The target is a PRD domain-containing protein from Enterobacterales.

Target sequence: METRLKILYDAQVIDSAVYFGMLNVLTRLEQHWQLSIRHSQGEMLITHMANALMRASQGQVIPAIDDEILKEIETTAVFANIREINNDLLSLFTFQVPDYEVGYLLANLYGLHLAQQTAC

Starting minibinder sequence: SEEELKIAREVLKKAEKIVKEIKKEFDTENEAVKLILELYEQHMQVLRDFIEDPKNILYRVGFHIAIGPDVDDAYKSSYKILEVAKKQ

Predicted structure:
């Protein structure tokens, strides 16, 4: 996890603000939210989030996630908790994250949640 | 849908070609090269899972993330990461 973020930082894929913020994200996920992230789903989540934050800070626009997928996630009982986690993590950064990135972040957190339920 | 399955197969095939090229051109013992290969393999597995069970919500979520930004991000970041690895 941390080595992955360091390689992205050293290659200038992410800047220092995103790099150090993502280290705080790891701590929040594991210590505050008590989520298991040291696996493929967690690795994909942190990599995605690092790239998404860089896109947001640079003003890059991408197409939003498929609306049907987002609506399906929004109808789950866990969605309120997923939104709360996402808001907490994004609060670690001083720049705005646009809605078209938030949808992908929520989807990633939902995938992480599902991985917790099937972890063995 | 058949359209999503077609996209998944095309992206998977393209990703497999890129992985083969990276393994031929770069030292697979290098930590940065290992990261790039791992990124591709993780998303390739998501696509394989989606192709085999496209109604599974976890795999559908993974498919939309992969074909949205994540495979493209892996491609763009690999370019930068591999330049660093060449200097090693």
């Amino acid at each position: 996890m941390e080595t992955r973020l360091k390689i992205l930082y050293d290659a200038q894929v992410i800047d220092s603000a995103v790099y150090f913020g993502m280290l705080n994200v790891l701590t929040r996920l594991e210590q505050h939210w008590q989520l298991s992230i040291r696996h493929s789903q967690g690795e994909m989540l942190i990599t995605h989030m690092a790239n998404a934050l860089m896109r947001a800070s640079q003003g890059q626009v991408i197409p939003a996630i498929d609306d049907e997928i987002l609506k399906e996630i929004e109808t789950t009982a866990v969605f309120a908790n997923i939104r709360e986690i996402n808001n907490d993590l994004l609060s670690l950064f001083t720049f705005q994250v646009p809605d078209y990135e938030v949808g992908y972040l929520l989807a990633n957190l939902y995938g992480l949640h599902l991985a917790q339920q099937t972890a063995c | 849908s058949e359209e999503e399955l077609k996209i998944a197969r095309e992206v998977l095939k393209k990703a497999e070609k890129i992985v083969k090229e990276i393994k031929k051109e770069f030292d697979t013992e290098n930590e940065a090269v290992k990261l790039i290969l791992e990124l591709y393999e993780q998303h390739m597995q998501v696509l394989r899972d989606f192709i085999e069970d496209p109604k599974n919500i976890l795999y559908r979520v993974g498919f939309h993330i992969a074909i949205g930004p994540d495979v493209d991000d892996a491609y763009k970041s690999s370019y930068k990461i591999l330049e660093v690895a060449k200097k090693q």

All structures and binding outcomes described here are computed, not measured.

## Step 1: E31K/V46E/D73Y

Q: What does E31K/V46E/D73Y do to the starting binder?

A: The variant ranks far lower. It cannot be placed reliably on the target, so its contacts are unknown. Binder Val46 originally rests on target Met44, and Asp73 forms a salt bridge with target Arg55. Putting charge on the first and removing it from the second are plausible costs.

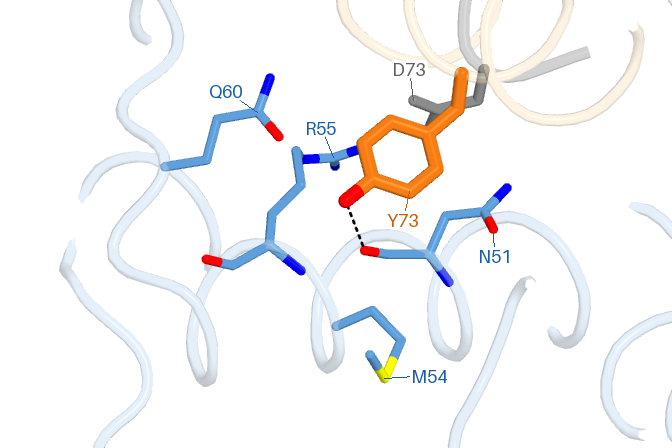
D73Y near target Asn51, Met54, Arg55 and Gln60, with the old side chain gray, the new one orange and target residues blue. In every panel, a dashed line is a polar contact in that particular model; only those that persist from model to model count as bonds in the text.

## Step 2: A32Y/I57E/G62N

Q: How does A32Y/I57E/G62N compare with the start?

A: It ranks higher and becomes the current lead. Binder Tyr32 lies against target Ile7 and hydrogen-bonds to target Asp10, beyond alanine's reach. Binder residue 57 trades target Glu72 for Tyr110 and Leu114, hydrogen-bonding to the tyrosine, while binder Asn62 adds a hydrogen bond to target Gln41. Any of the three may contribute.

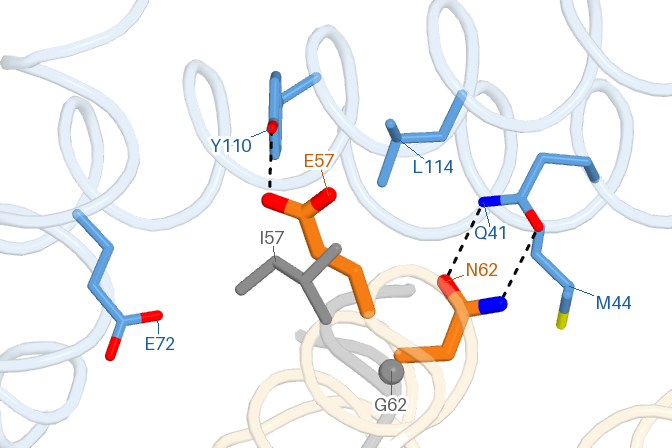
I57E/G62N with target Gln41, Met44, Glu72, Tyr110 and Leu114.

## Step 3: L35V/D70H

Q: What follows from L35V/D70H in the current lead?

A: Predicted binding is far weaker. Binder Asp70 hydrogen-bonds to target His48, whereas His70 finds no stable partner. The shorter Val35 keeps target Ile7 but loses target Arg4. Losing a carboxylate suited to the target histidine may be the larger cost.

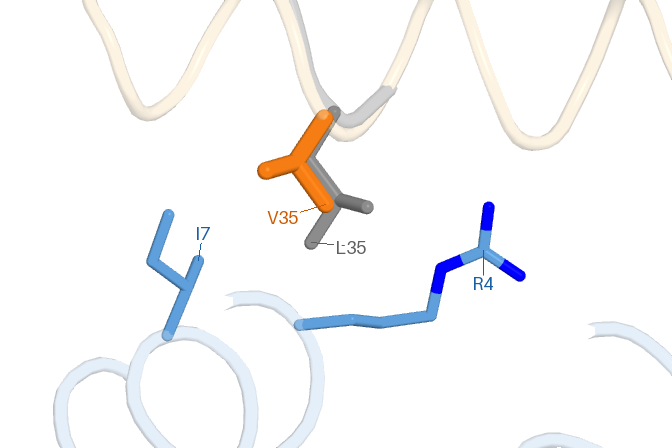
L35V beside target Arg4 and Ile7.

## Step 4: Y32H/Q42Y/D73E

Q: Where does Y32H/Q42Y/D73E rank?

A: Far lower than the current lead. Binder His32 loses target Asp10, and Tyr42 gives up glutamine's hydrogen bonds to target Arg4 and Glu43. Binder Glu73 preserves the salt bridge to target Arg55, so the missing hydrogen bonds seem the likelier explanation.

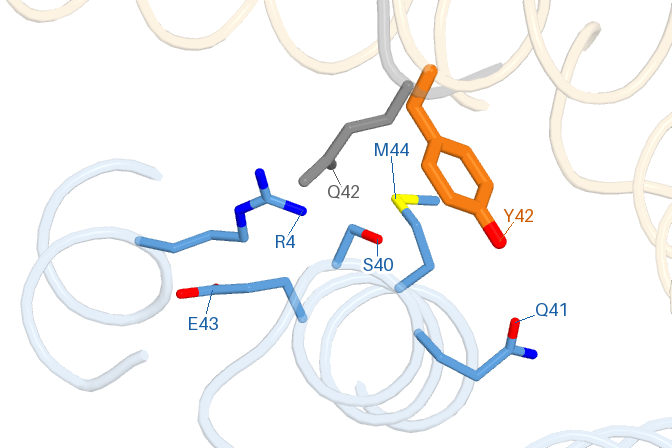
Q42Y among target Arg4, Ser40, Glu43 and Met44.

## Step 5: E31D/Q42M/L58V

Q: How does E31D/Q42M/L58V fare?

A: It is predicted to bind more weakly. Binder Met42 touches target Glu43 and Met44 but cannot replace glutamine's hydrogen bonds. Binder Val58 reaches only target Leu114, where leucine also covers Gly111 and Ala115. Binder residue 31 remains peripheral.

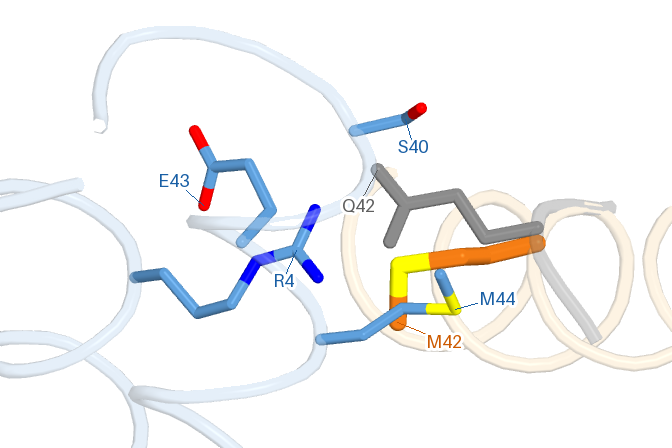
Q42M with target Arg4, Ser40, Glu43 and Met44.

## Step 6: Y32G/P69L/K80M

Q: What is the effect of Y32G/P69L/K80M?

A: The design ranks far lower. Binder Gly32 has no side chain to reach target Asp10, and Met80 loses lysine's hydrogen bond to the target Gln12 backbone. Binder Leu69 loses target Ile62, and neighbouring Asp70 parts from target His48, suggesting a local shift.

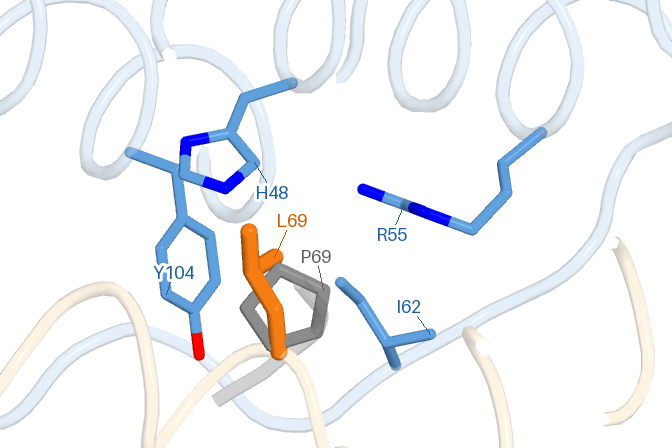
P69L near target His48, Arg55, Ile62 and Tyr104.

## Step 7: E38N/H64N

Q: Does E38N/H64N move the ranking?

A: It stays about level, and neither substitution is kept. Binder Asn38 replaces a salt bridge to target Arg4 with a hydrogen bond, but also removes a negative charge near target Glu43, so the effects may cancel. Binder Asn64 keeps target Ile69 while losing target Asp66.

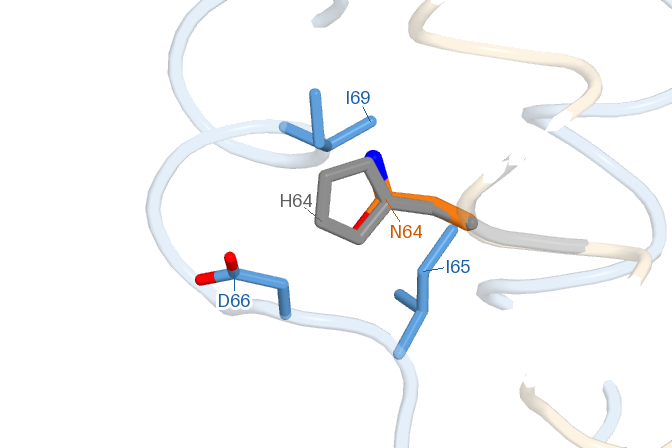
H64N beside target Ile65, Asp66 and Ile69.

## Step 8: N62S/H64M/D70H

Q: What happens with N62S/H64M/D70H?

A: The binder is predicted to bind far more weakly. Its His70 touches target His48 and Tyr104 but lacks aspartate's hydrogen bond. Binder Ser62 loses the bond to target Gln41, and Met64 only grazes the target. Both His70 variants fall far, though neither isolates that substitution.

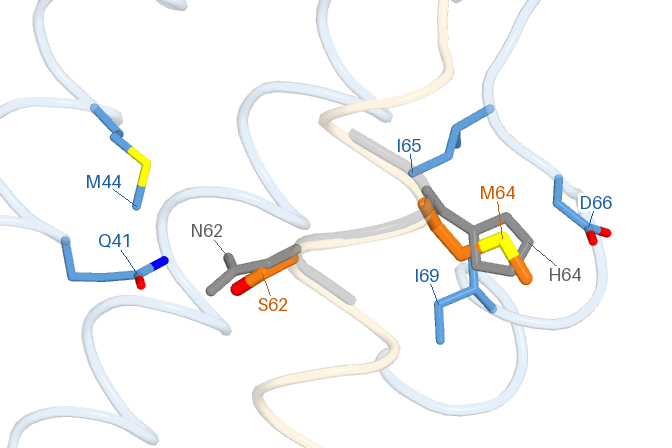
N62S/H64M with target Gln41, Met44, Asp66 and Ile69.

## Step 9: Y32D/Q42E/P69V

Q: How does Y32D/Q42E/P69V compare?

A: It ranks lower. Binder Glu42 gains a salt bridge to target Arg4 but no longer bonds to target Glu43. Binder Asp32 loses tyrosine's contact with target Asp10, which another acid would tend to repel, and binder Val69 loses target His48.

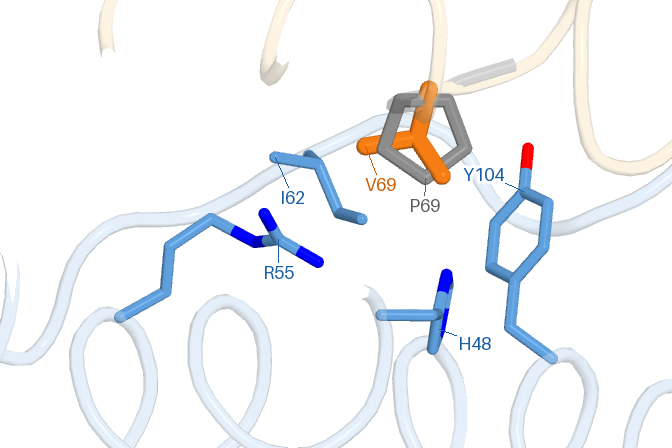
P69V near target His48, Arg55, Ile62 and Tyr104.

## Step 10: Y32A/N62L/P69A

Q: What comes of Y32A/N62L/P69A?

A: Modelled binding weakens. Binder Ala32 and Leu62 cannot form the side-chain hydrogen bonds to target Asp10 and Gln41. Binder Pro69 fits against target His48, Ile62 and Tyr104, while the smaller alanine reaches only the tyrosine.

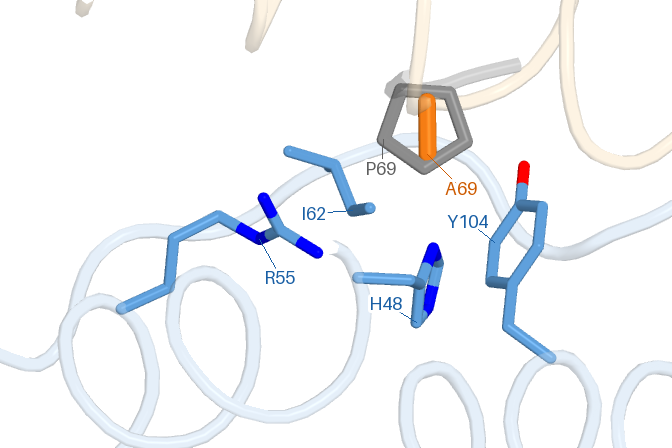
P69A with target His48, Arg55, Ile62 and Tyr104.

## Step 11: P69T/D73N

Q: Where does P69T/D73N land?

A: It ranks below the current lead. Binder Thr69 keeps only target Tyr104. Binder Asn73 is about aspartate's size but neutral, and loses both the salt bridge to target Arg55 and the contact with target Asn51, hinting that charge matters here.

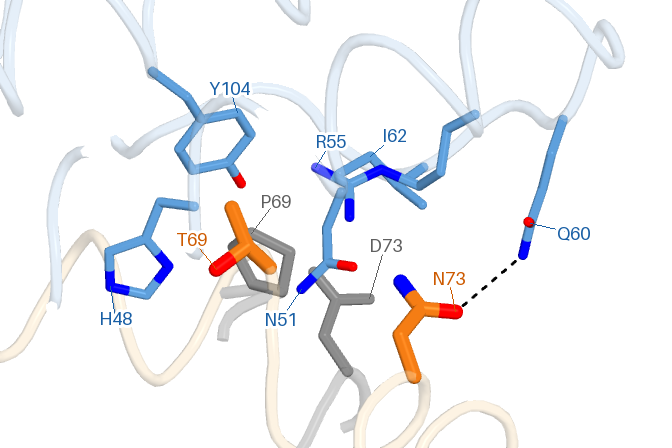
P69T/D73N among target His48, Asn51, Arg55, Ile62 and Tyr104.

## Step 12: H43L/K86R

Q: What does H43L/K86R change?

A: The variant is predicted to bind more tightly and becomes the current lead. Binder His43 only brushes target Met44, and neither Leu43 nor Arg86 holds a steady contact, so direct contacts do not explain the gain. Elsewhere, binder Leu39 now meets target Arg4.

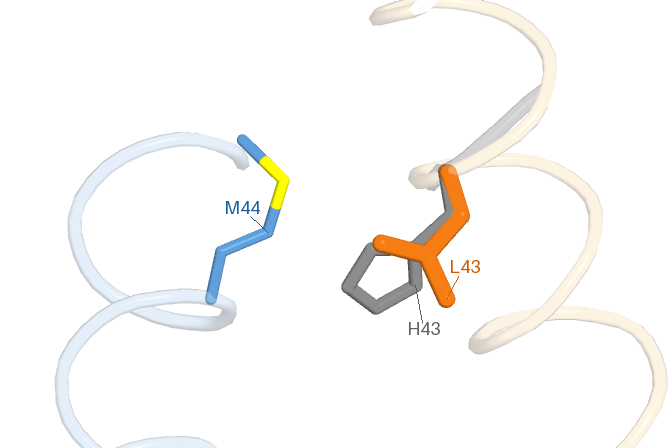
H43L near target Met44.

## Step 13: Q42M/R60Y/D73L

Q: How does the current lead respond to Q42M/R60Y/D73L?

A: The result ranks far lower. Binder Tyr60 and Leu73 still touch target Ile69 and Asn51, but the salt bridges to target Glu72 and Arg55 disappear. Binder Met42 again lacks glutamine's hydrogen bonds. Packing alone apparently cannot replace these polar pairings.

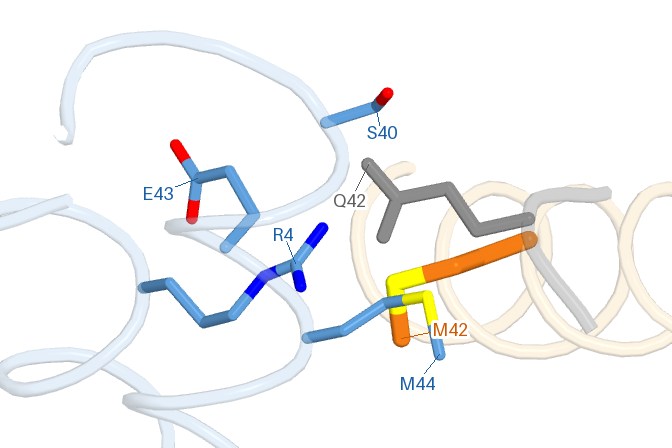
Q42M beside target Arg4, Ser40, Glu43 and Met44.

## Step 14: Y32L/D70E

Q: What is the outcome of Y32L/D70E?

A: Weaker binding is predicted. Binder Leu32 keeps target Ile7 but has no hydroxyl for target Asp10. Binder Glu70 retains the hydrogen bond to target His48, which points toward the lost tyrosine, although the longer acid may also cost something.

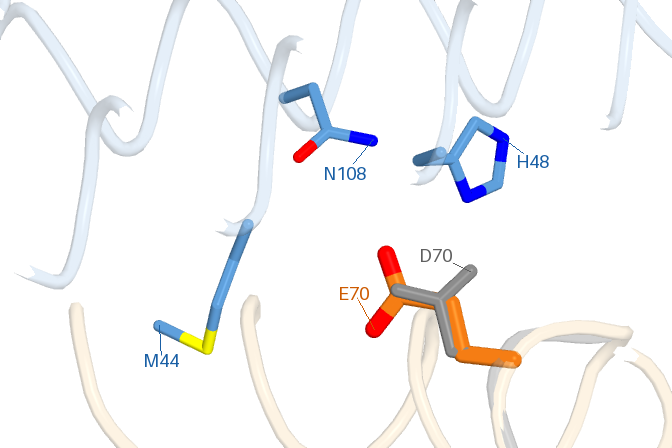
D70E with target Met44, His48 and Asn108.

## Step 15: I36V/E57P/Y79K

Q: How does I36V/E57P/Y79K fare?

A: It ranks higher, and all three substitutions enter the current lead. Binder Pro57 gives up the hydrogen bond to target Tyr110 and only skims the surface, while Val36 and Lys79 make no lasting contact. The contacts leave this gain unexplained, though proline may suit the beginning of the binder's third helix.

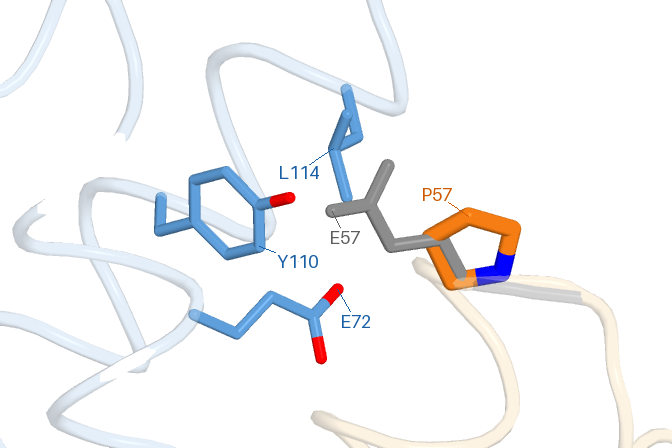
E57P near target Glu72, Tyr110 and Leu114.

## Step 16: L35V/L39Q

Q: What does L35V/L39Q do?

A: Predicted binding is about unchanged, and the current lead stays. Binder Val35 keeps both target Arg4 and Ile7 this time, and Gln39, like leucine, hardly meets the target. This tolerance suggests that D70H was the main cost in step 3.

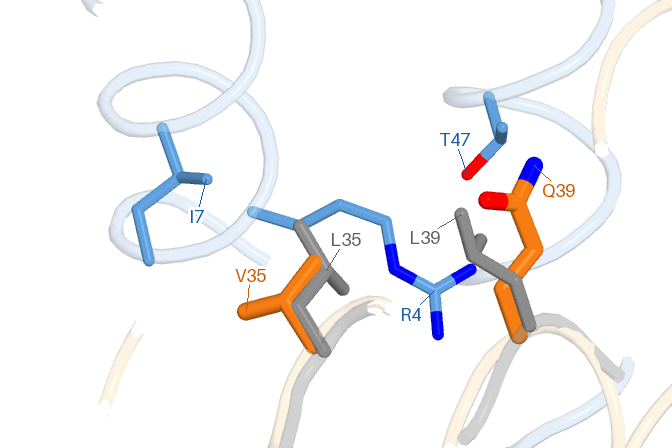
L35V/L39Q beside target Arg4, Ile7 and Thr47.

## Step 17: Q42E/P57E/K87N

Q: Where does Q42E/P57E/K87N rank?

A: About level with the current lead, which is retained. Binder Glu42 exchanges glutamine's hydrogen bonds for a salt bridge to target Arg4, perhaps an even trade. Binder Glu57 restores the bond to target Tyr110 without evident net benefit, and binder Asn87 has no steady target partner.

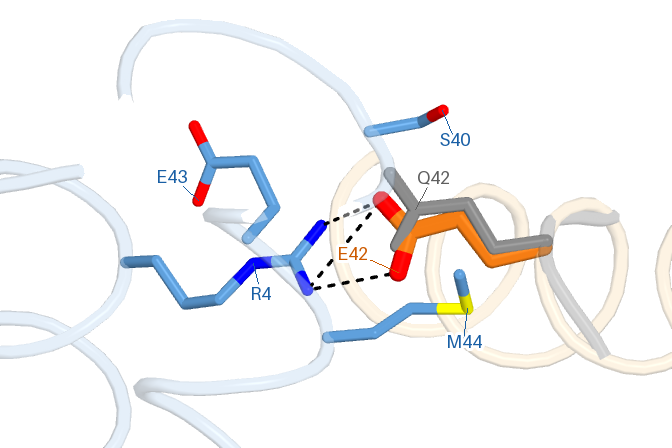
Q42E with target Arg4, Ser40, Glu43 and Met44.

## What the predictions favor

The best design overall carries A32Y/I36V/H43L/I57P/G62N/Y79K/K86R, from steps 2, 12 and 15. It ranks far higher than the start, with a confidently predicted interface.

Its sequence: SEEELKIAREVLKKAEKIVKEIKKEFDTENEYVKLVLELYEQLMQVLRDFIEDPKNPLYRVNFHIAIGPDVDDAYKSSKKILEVARKQ

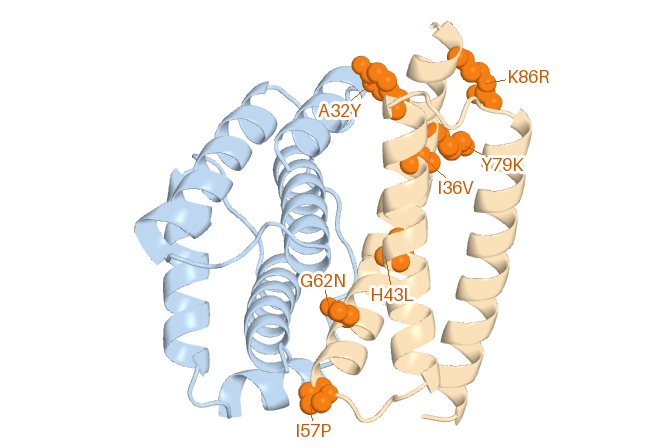
The final complex, with the target pale blue, the binder pale orange and side chains that differ from the start as orange spheres.

The binder's second and third helices carry the interface. Because substitutions come in groups, preferences at single positions are inferences.

On the second helix, the predictions favor Tyr32, whose ring and hydroxyl suit target Ile7 and Asp10. They favor glutamine at 42, with glutamate apparently tolerated, to engage target Arg4. Aliphatic side chains at 35 and 46 cover target Ile7 and Met44.

On the third helix, they favor Pro69 against target His48, Ile62 and Tyr104, along with binder Asp70 and Asn62 for hydrogen bonds to target His48 and Gln41. An acid at 73 and a base at 60 complement target Arg55 and Glu72, while binder Leu58, Val61, Ile65 and Ile81 supply hydrophobic packing.

Binder positions 38, 39, 57 and 64 appear more forgiving. The predictions disfavor designs that put histidine at 70, replace Tyr32 or Pro69, or exchange the polar groups at 42, 60 and 73 for hydrophobic bulk.